Scientist: The target is a cystatin domain-containing protein from Chenopodium quinoa.

Target sequence: MSSSAQQKNIPKGRIPVDPKDPKIQEVAPWAVAEYDKEQGKHLVYVRTLKAEREDMCGSTRYFIDLEASDDCKINKYYAQVLEIVCQTPTKKLEEFKQQGNAPIPVAN

Starting minibinder: KLFSEEQEKEYKRIIFNIAIRLRVKEELIENPGEDPENDFYFFIWTLNQLAKNFIRLRKLIRKAKEENQ

The two are predicted to dock like this:
């Protein structure tokens, strides 16, 4: 077992990840698609605004602020995804919720 | 009257998504990130999404024309 964090530069807690990192571009669209399967909507991933990760033994948790289109509107969402590194590959959508202002309801 | 109601909704969604991809592409050019390789990867990914939307649009239009013949 590795005993030196200095050689690995293993971070404590959450660390920032480039929103355009290839791993984020894998995970964020997956989260939108997974949520859309549950809701039966027409969500289309647009881009990631901010991403963080938390490394654990055998898994990585991602914290993602993203934009997705919902029909002809753009909404902001928060997604939390657990990826189990020791198993090929298993992602679990832990949380997905709309953030910020909800779309203004259309009268009637 | 080319499109049915459902086809018109799909047409609008496709056009909206094309417009969004073009805006995102423009913002990438004007606001580069910290890592040029990630910027390049995302740019290519965006172009691929655009291509998929143009293909979907062409298919939708062709289907609508066939249904009106």
């Amino acid at each position: 077992m590795s005993s030196s964090a200095q050689q690995k530069n293993i971070p404590k807690g959450r660390i920032p990840v480039d929103p355009k990192d290839p791993k984020i571009q894998e995970v964020a669209p997956w989260a939108v698609a997974e949520y859309d399967k549950e809701q039966g909507k027409h969500l289309v991933y647009v881009r990631t605004l901010k991403a963080e990760r938390e490394d654990m033994c055998g898994s990585t948790r991602y914290f993602i602020d993203l934009e997705a289109s919902d029909d002809c509107k753009i909404n902001k969402y928060y997604a939390q995804v657990l990826e189990i590194v020791c198993q090929t590959p298993t992602k679990k959508l832990e949380e997905f919720k709309q953030q910020g202002n909800a779309p203004i309801p259309v009268a009637n | 009257k080319l499109f049915s109601e459902e086809q018109e909704k799909e047409y609008k969604r496709i056009i909206f998504n094309i417009a969004i991809r073009l805006r995102v592409k423009e913002e990438l050019i004007e606001n580069p990130g910290e890592d040029p390789e990630n910027d390049f990867y995302f740019f290519i990914w965006t172009l691929n999404q655009l291509a998929k939307n143009f293909i979907r649009l062409r298919k939708l239009i062709r289907k609508a024309k066939e249904e009106n013949q």

Colleague: Every structure and every effect on binding here is a computational prediction, not a measurement.

Scientist: In the first round, does N38D undermine what the starting design, our reference, is predicted to do well?

Colleague: Yes, it undermines it severely. Asn38, in the binder's second helix, hydrogen-bonds to the target's Asp18 and rests against Lys20. With aspartate there, no reliable binding arrangement emerges. The likely reason is that a hydrogen-bond donor has become a negative charge facing another negative charge.

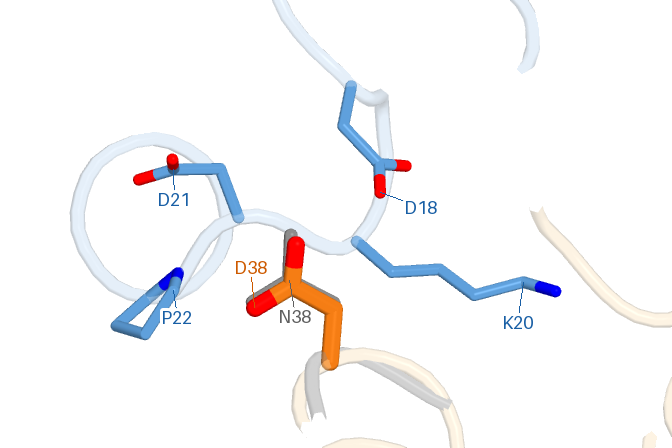
N38D laid onto the earlier pose near the target's Asp18 and Lys20, with the old side chain gray, the new one orange and target residues blue. Each close-up shows one of several predicted models, with close polar atoms joined by dashes; the description keeps to bonds found in a majority of the models.

Scientist: How would you categorise I20V: predicted to enhance affinity, reduce it or leave it alone?

Colleague: Affinity-enhancing in the model, so it becomes the reference. Position 20, in the first helix, meets the target's hydrophobic Val46 and Ile74 both before and after. The binder's Arg21 also gains side-chain contact with Val46. That may reflect a small adjustment in fit, but the contacts don't clearly explain the gain.

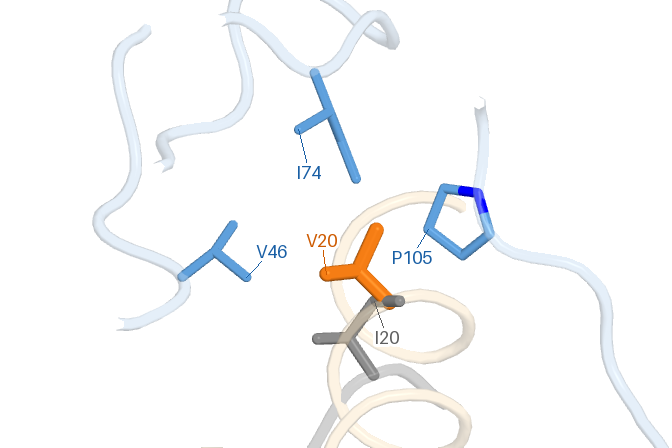
I20V beside the target's Val46 and Ile74.

Scientist: Is binding expected to be tighter or looser after N31D?

Colleague: Neither, really, and the reference stands. This binder loop residue only grazes the target's Lys20, as asparagine or as aspartate. The new charge forms no salt bridge, perhaps because it is too peripheral.

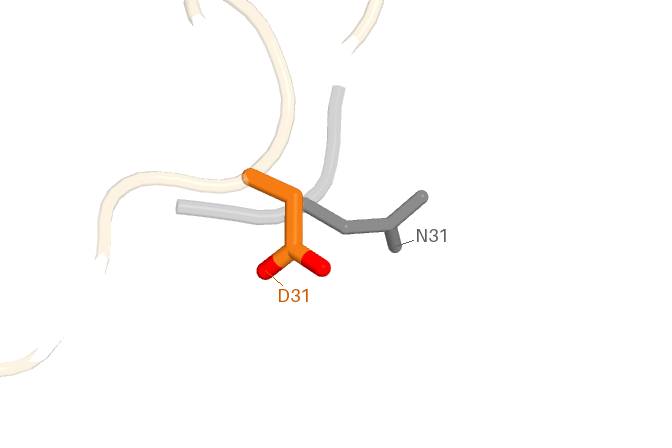
N31D, with no target residue close enough to be drawn.

Scientist: Does R13A/R23H/P32D look favourable or unfavourable for binding?

Colleague: Strongly unfavourable, by prediction. Arg13, in the first helix, lies against the target's His42 and forms a salt bridge with Asp71. Alanine loses both and just brushes Cys72. Position 23, in the same helix, has no lasting contact either way, and loop position 32 loses a faint touch on the target's Lys20. I suspect the missing salt bridge, though the substitutions aren't separated.

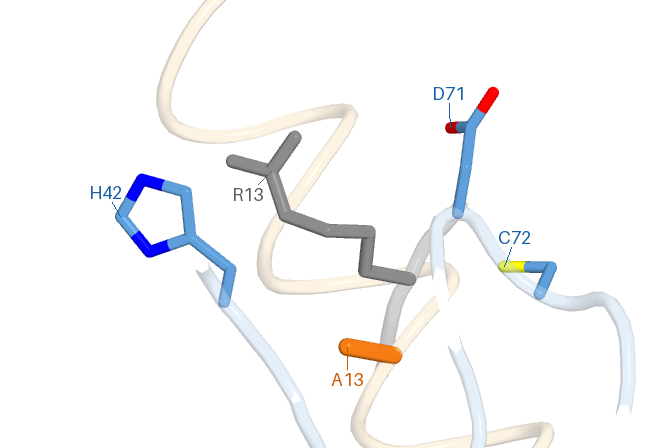
R13A near the target's His42, Asp71 and Cys72.

Scientist: Does V20A/R23T make the modelled binder less effective?

Colleague: Yes, less effective. Valine at 20 reaches the target's Val46 and Ile74, whereas alanine hardly reaches even Ile74. Thr23 stays out of contact. The binder's Arg21 and Asn38 lose packing against Val46 and Asp18 respectively, although its Asn31 gains a backbone hydrogen bond to Lys20. Alanine is plausibly too small to cover this hydrophobic patch.

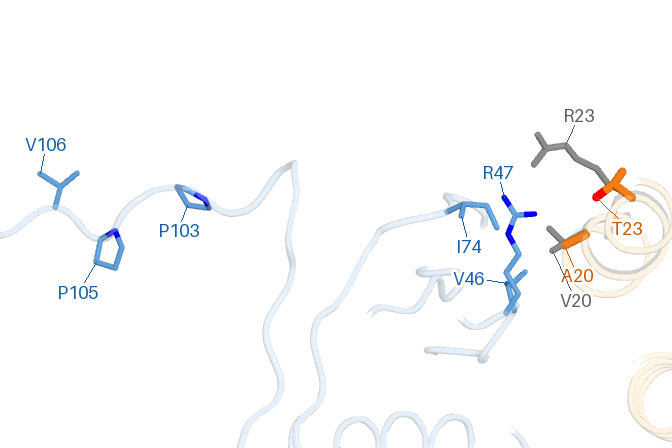
V20A/R23T, with the target's Val46, Arg47 and Ile74 among the residues drawn.

Scientist: What happens to predicted affinity with F16Y/E27R?

Colleague: Predicted affinity falls sharply. Both positions are in the first helix. Phe16 nestles against the target's Ser69, Cys72, Lys73 and Ile74, while Glu27 pairs with its Arg47. In the variant the binder shifts: Tyr16 moves to His42 and Val44, hydrogen-bonding to the His42 backbone, and Arg27 lies against Ile74. The binder's Arg13 loses its salt bridge too, and new contacts farther along the helix don't compensate. The added hydroxyl may fit poorly at the original site, and the reversed charge may repel Arg47.

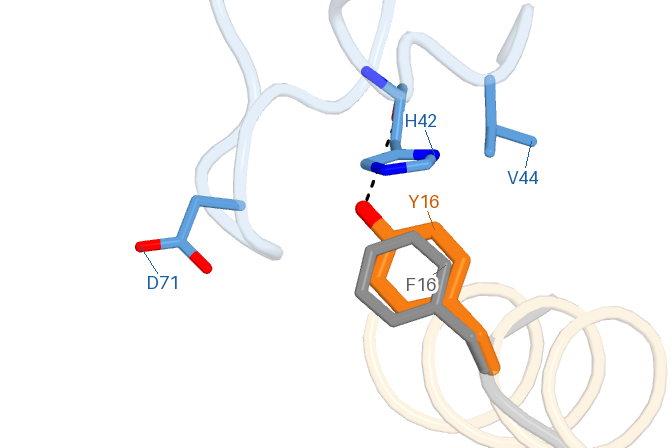
F16Y near the target's His42, Val44 and Asp71, with the old binder laid onto the new pose.

Scientist: Is R21F/G33S predicted to undermine the reference?

Colleague: Yes, it weakens the modelled binding. Arg21, in the first helix, hydrogen-bonds to the backbone of the target's Tyr45 and Val46. Phenylalanine trades those bonds for nonpolar contact with Val44 and Val46. In the loop, Gly33 skims the target's Lys20, while serine hydrogen-bonds to Asp18. The binder's Asn17 also loses contact with Val44. With gains and losses mixed, I can't assign the decline to either substitution.

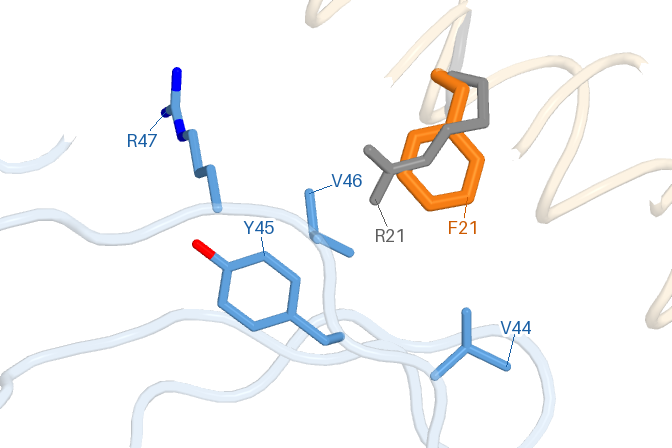
R21F beside the target's Val44, Tyr45, Val46 and Arg47.

Scientist: Which category does the prediction put W45T in?

Colleague: Affinity-reducing, by a wide margin. The binder's Trp45, in the second helix, lies against the target's Pro29 and Tyr45. Threonine keeps neither contact and only brushes Gln25. Those rings offer a broad nonpolar surface, which a short, partly polar side chain probably cannot cover.

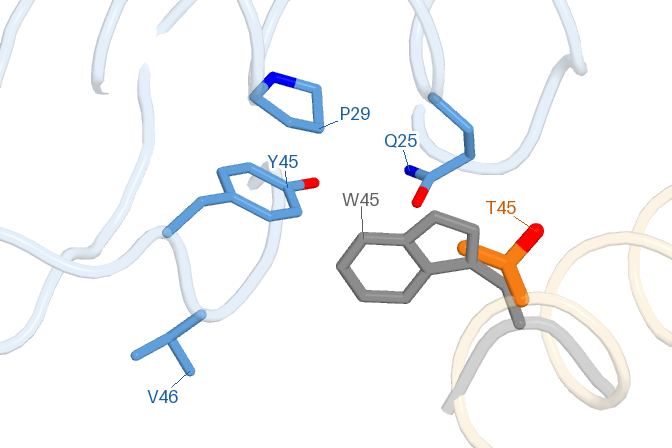
W45T near the target's Gln25, Pro29 and Tyr45.

Scientist: Tighter or looser predicted binding after R13Y/F16I?

Colleague: Much looser. Neither new residue keeps a lasting hold on the target, so the salt bridge to Asp71 and the aromatic contact around Cys72 and Ile74 both disappear. The binder shifts, its Asn17 loses a hydrogen bond to Ser69, and its Val20 slides from Val46 and Ile74 to Val44. Together, the original residues seem to hold the first helix in register.

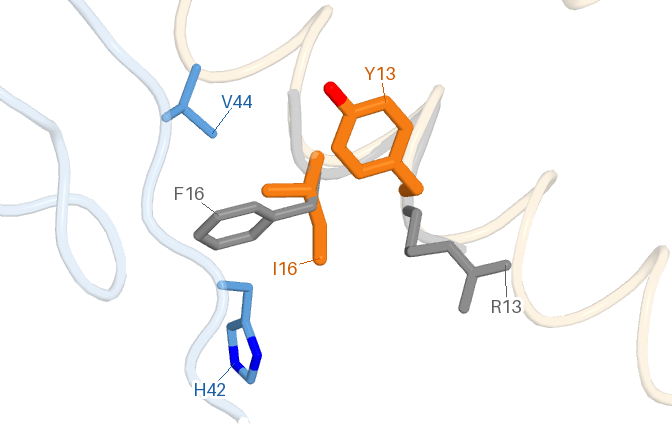
R13Y/F16I near the target's His42 and Val44, with the old binder laid onto the new pose.

Scientist: Is A19R/R21F computed to be favourable or unfavourable?

Colleague: Favourable, and both substitutions enter the reference. Position 19, in the first helix, makes no sustained target contact before or after. Phe21 again exchanges arginine's backbone hydrogen bonds for contact with the target's Val44 and Val46, a reasonable match for a hydrophobic ring. Since R21F fared worse alongside G33S, the accompanying substitution evidently matters. Either Ser33 was costly or Arg19 helps indirectly, or both.

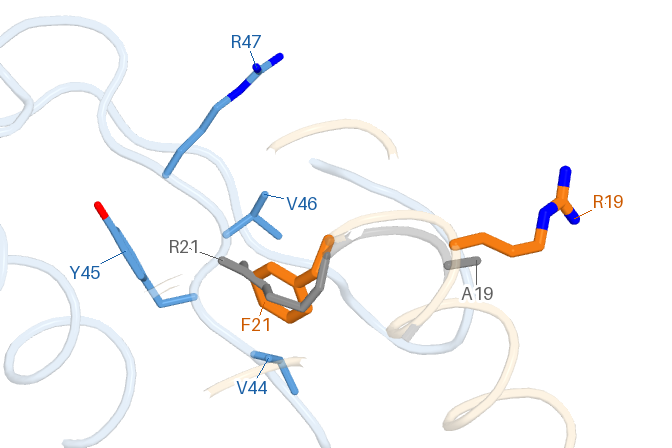
A19R/R21F, with the target's Val44, Tyr45, Val46 and Arg47.

Scientist: Would F40A be expected to make the binder less effective?

Colleague: No, about equally effective, so the reference keeps Phe40. It belongs to the second helix, but neither it nor alanine engages the target. A large aromatic residue need not be part of the interface just because its neighbours are.

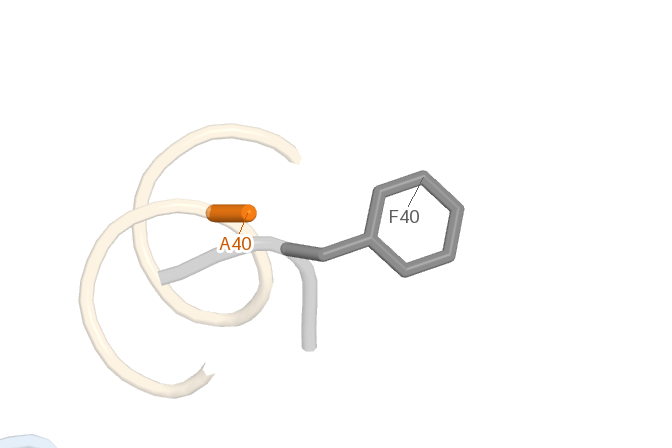
F40A, with no target residue near enough to be drawn.

Scientist: How does predicted affinity respond to F16N?

Colleague: It drops steeply, and the model finds no dependable placement for the binder. This substitution comes alone, so it shows that position 16 matters in itself. A small polar amide presumably cannot replace the ring's broad contact with the target's Ser69, Cys72, Lys73 and Ile74.

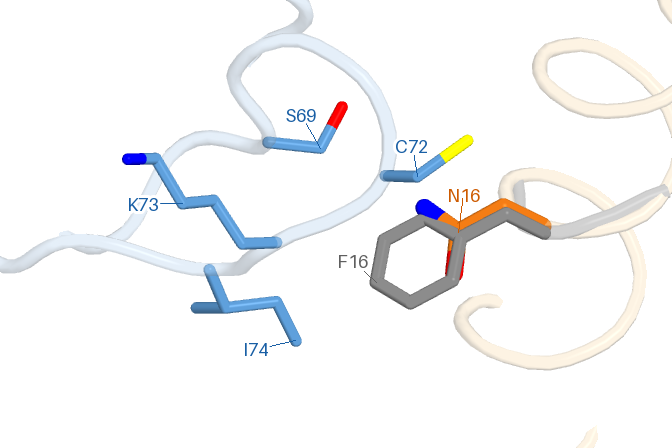
F16N laid onto the earlier pose beside the target's Ser69, Cys72, Lys73 and Ile74.

Scientist: Does N38Y/F42Y undermine the reference's predicted binding?

Colleague: Yes, badly. Tyr38 gives up the hydrogen bond to the target's Asp18 and lies along Lys20, Asp21 and Pro22. Phe42, also in the second helix, touches the target's Lys20, Gln25 and Arg47; tyrosine keeps only Gln25 and adds a hydrogen bond to the Val46 backbone. The binder's Leu28 loses Lys20, and its Tyr41 loses Pro22 and Gln25. The extra bulk may disturb this whole face, though either substitution could be responsible.

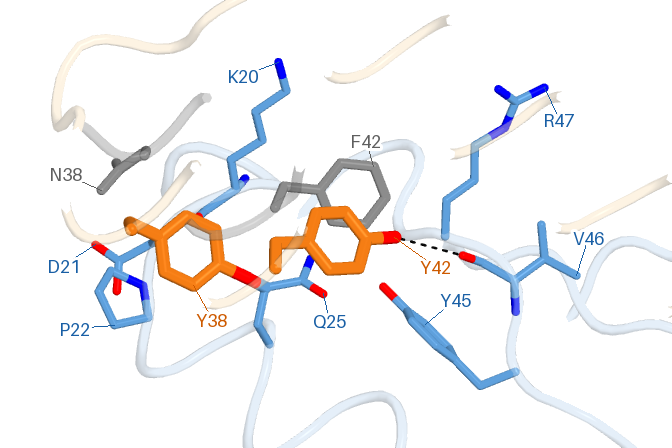
N38Y/F42Y near the target's Lys20, Asp21, Pro22, Gln25 and Val46.

Scientist: How would you classify the predicted effect of K1S/D35S/W45F?

Colleague: Affinity-enhancing, and all three are carried forward. Position 1, at the binder's tip, stays clear of the target. Loop residue Asp35 sat near the target's Asp18, and serine removes that pairing of like charges while making only slight contact. Phe45 retains tryptophan's contact with the target's Tyr45. Relief of repulsion with an aromatic ring preserved is a plausible explanation, but no single substitution can take the credit.

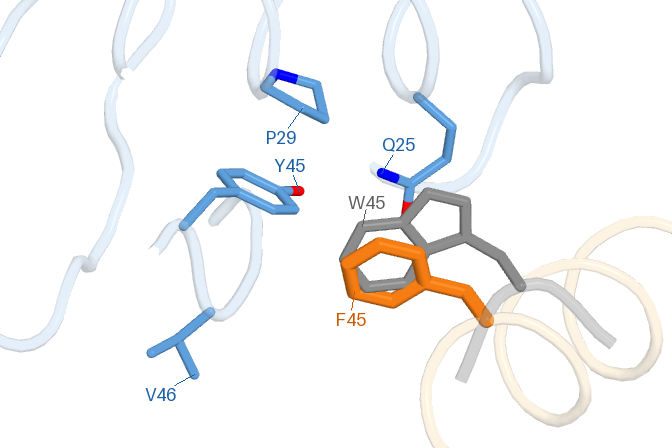
W45F near the target's Gln25, Pro29, Tyr45 and Val46.

Scientist: Should we expect tighter or looser binding from F16Y/R23D/F42L?

Colleague: Far looser, with no credible complex predicted. Arg23 had no regular target contact, but Phe16 occupied the target's Ser69 to Ile74 patch and Phe42 spanned Lys20, Gln25 and Arg47. Altering an aromatic contact on each helix may be too much. Tyr16 has now appeared in two poor variants, though never alone.

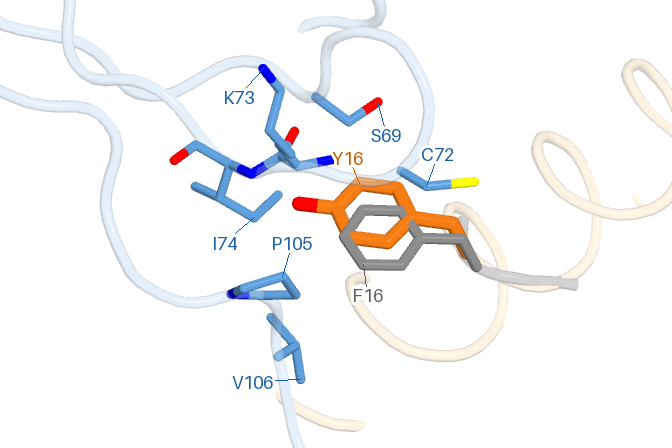
F16Y laid onto the earlier pose by the target's Ser69, Cys72, Lys73 and Ile74.

Scientist: Is V20I favourable or unfavourable in the prediction?

Colleague: Neither; it looks neutral, and valine stays. Restored isoleucine meets the target's Val46 and Ile74 just as valine does. Valine's earlier advantage doesn't show in this changed background, so either branched hydrophobic residue seems adequate.

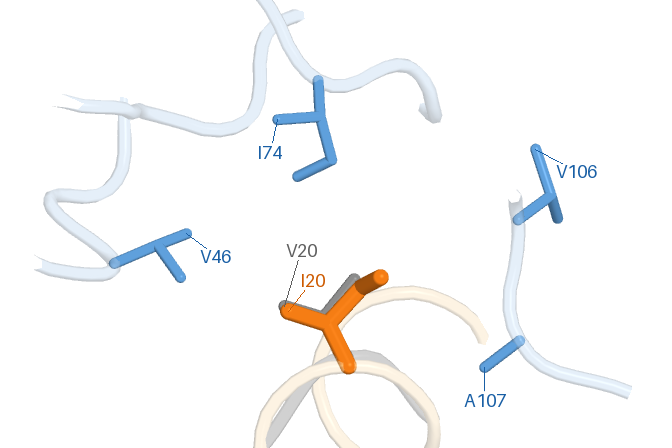
V20I beside the target's Val46 and Ile74.

Scientist: Does F16Q/R23F/G33A leave the binder less effective in the model?

Colleague: Yes, far less, and no trustworthy bound arrangement appears. Arg23 was away from the interface and Gly33 only skimmed the target's Lys20, so losing the Phe16 ring is the likeliest cause. That agrees with the asparagine result, although the other substitutions could contribute.

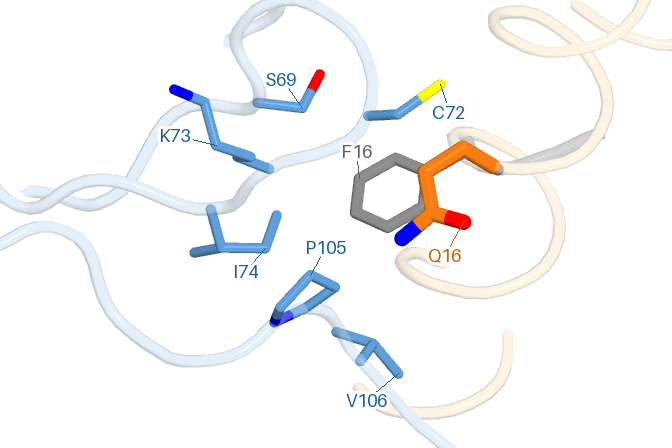
F16Q laid onto the earlier pose next to the target's Ser69, Cys72, Lys73 and Ile74.

Scientist: What change in predicted affinity follows L2F?

Colleague: Predicted affinity holds steady, and Leu2 remains. Neither side chain engages the target from the binder's opening loop, so the added ring apparently has nothing to grip.

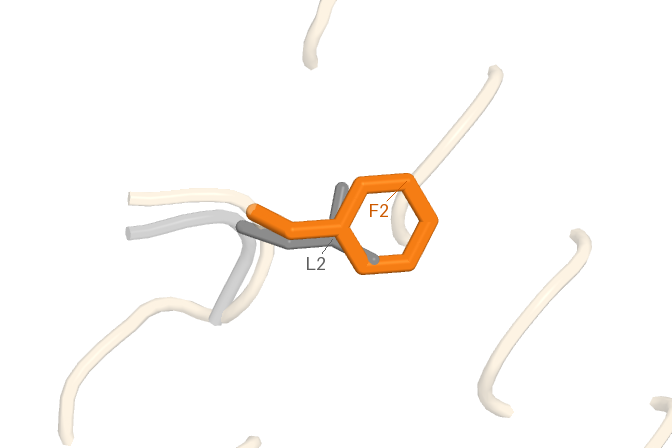
L2F, with no target residue close enough to be shown.

Scientist: Does N38H undermine the reference's predicted hold on the target?

Colleague: No, it keeps pace, and the reference retains Asn38. Histidine preserves the hydrogen bond to the target's Asp18 and the contact with Lys20, and also lies against Asp18, Asp21 and Pro22. The wider contact brings no clear gain. Both tolerated residues bond to Asp18, which suggests that this bond matters more than contact area.

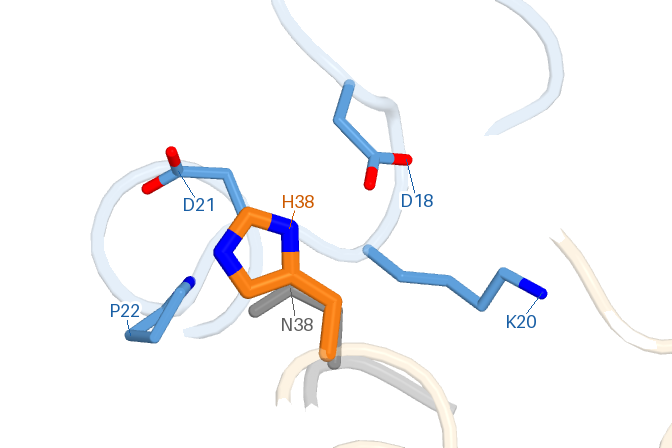
N38H among the target's Asp18, Lys20, Asp21 and Pro22.

Scientist: Which design comes out best overall?

Colleague: The one carrying K1S/A19R/I20V/R21F/D35S/W45F. It is predicted to bind far better than the starting design, with a confidently modelled interface.

Final sequence: SLFSEEQEKEYKRIIFNIRVFLRVKEELIENPGESPENDFYFFIFTLNQLAKNFIRLRKLIRKAKEENQ

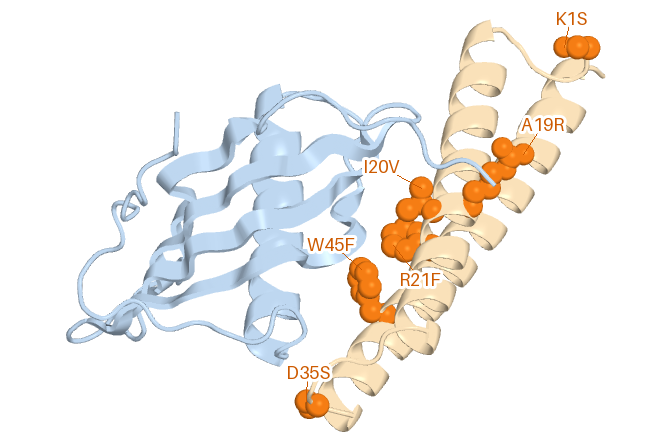
The whole final complex, with the target pale blue, the binder pale orange and side chains that differ from the start as orange spheres.

Scientist: So what does this target want from a binder?

Colleague: On the first helix, the predictions favour phenylalanine at 16 against the target's Ser69, Cys72, Lys73 and Ile74, and valine or isoleucine at 20 against Val46 and Ile74. Phenylalanine at 21 can cover Val44 and Val46, though its benefit depends on context. Around that core, the best design keeps salt bridges from its Arg13 to Asp71 and its Glu27 to Arg47, plus a hydrogen bond from its Asn17 to Ser69.

On the second helix, they favour asparagine or histidine at 38, bonding to the target's Asp18, and an aromatic ring at 45 against its Tyr45. The binder's Phe42 is best retained, since both variants replacing it fared poorly, albeit alongside other substitutions. Its Asp39 pairs with Lys20 and its Tyr41 meets Pro22 and Gln25, but neither was varied.

The predictions argue against negative charge near the target's Asp18, clearly at binder position 38 and possibly at 35. They also discourage replacing Phe16, shrinking positions 20 or 45 to alanine or threonine respectively, and giving up the first helix's salt bridges. Substitutions at the peripheral binder positions 2, 31 and 40 made little predicted difference.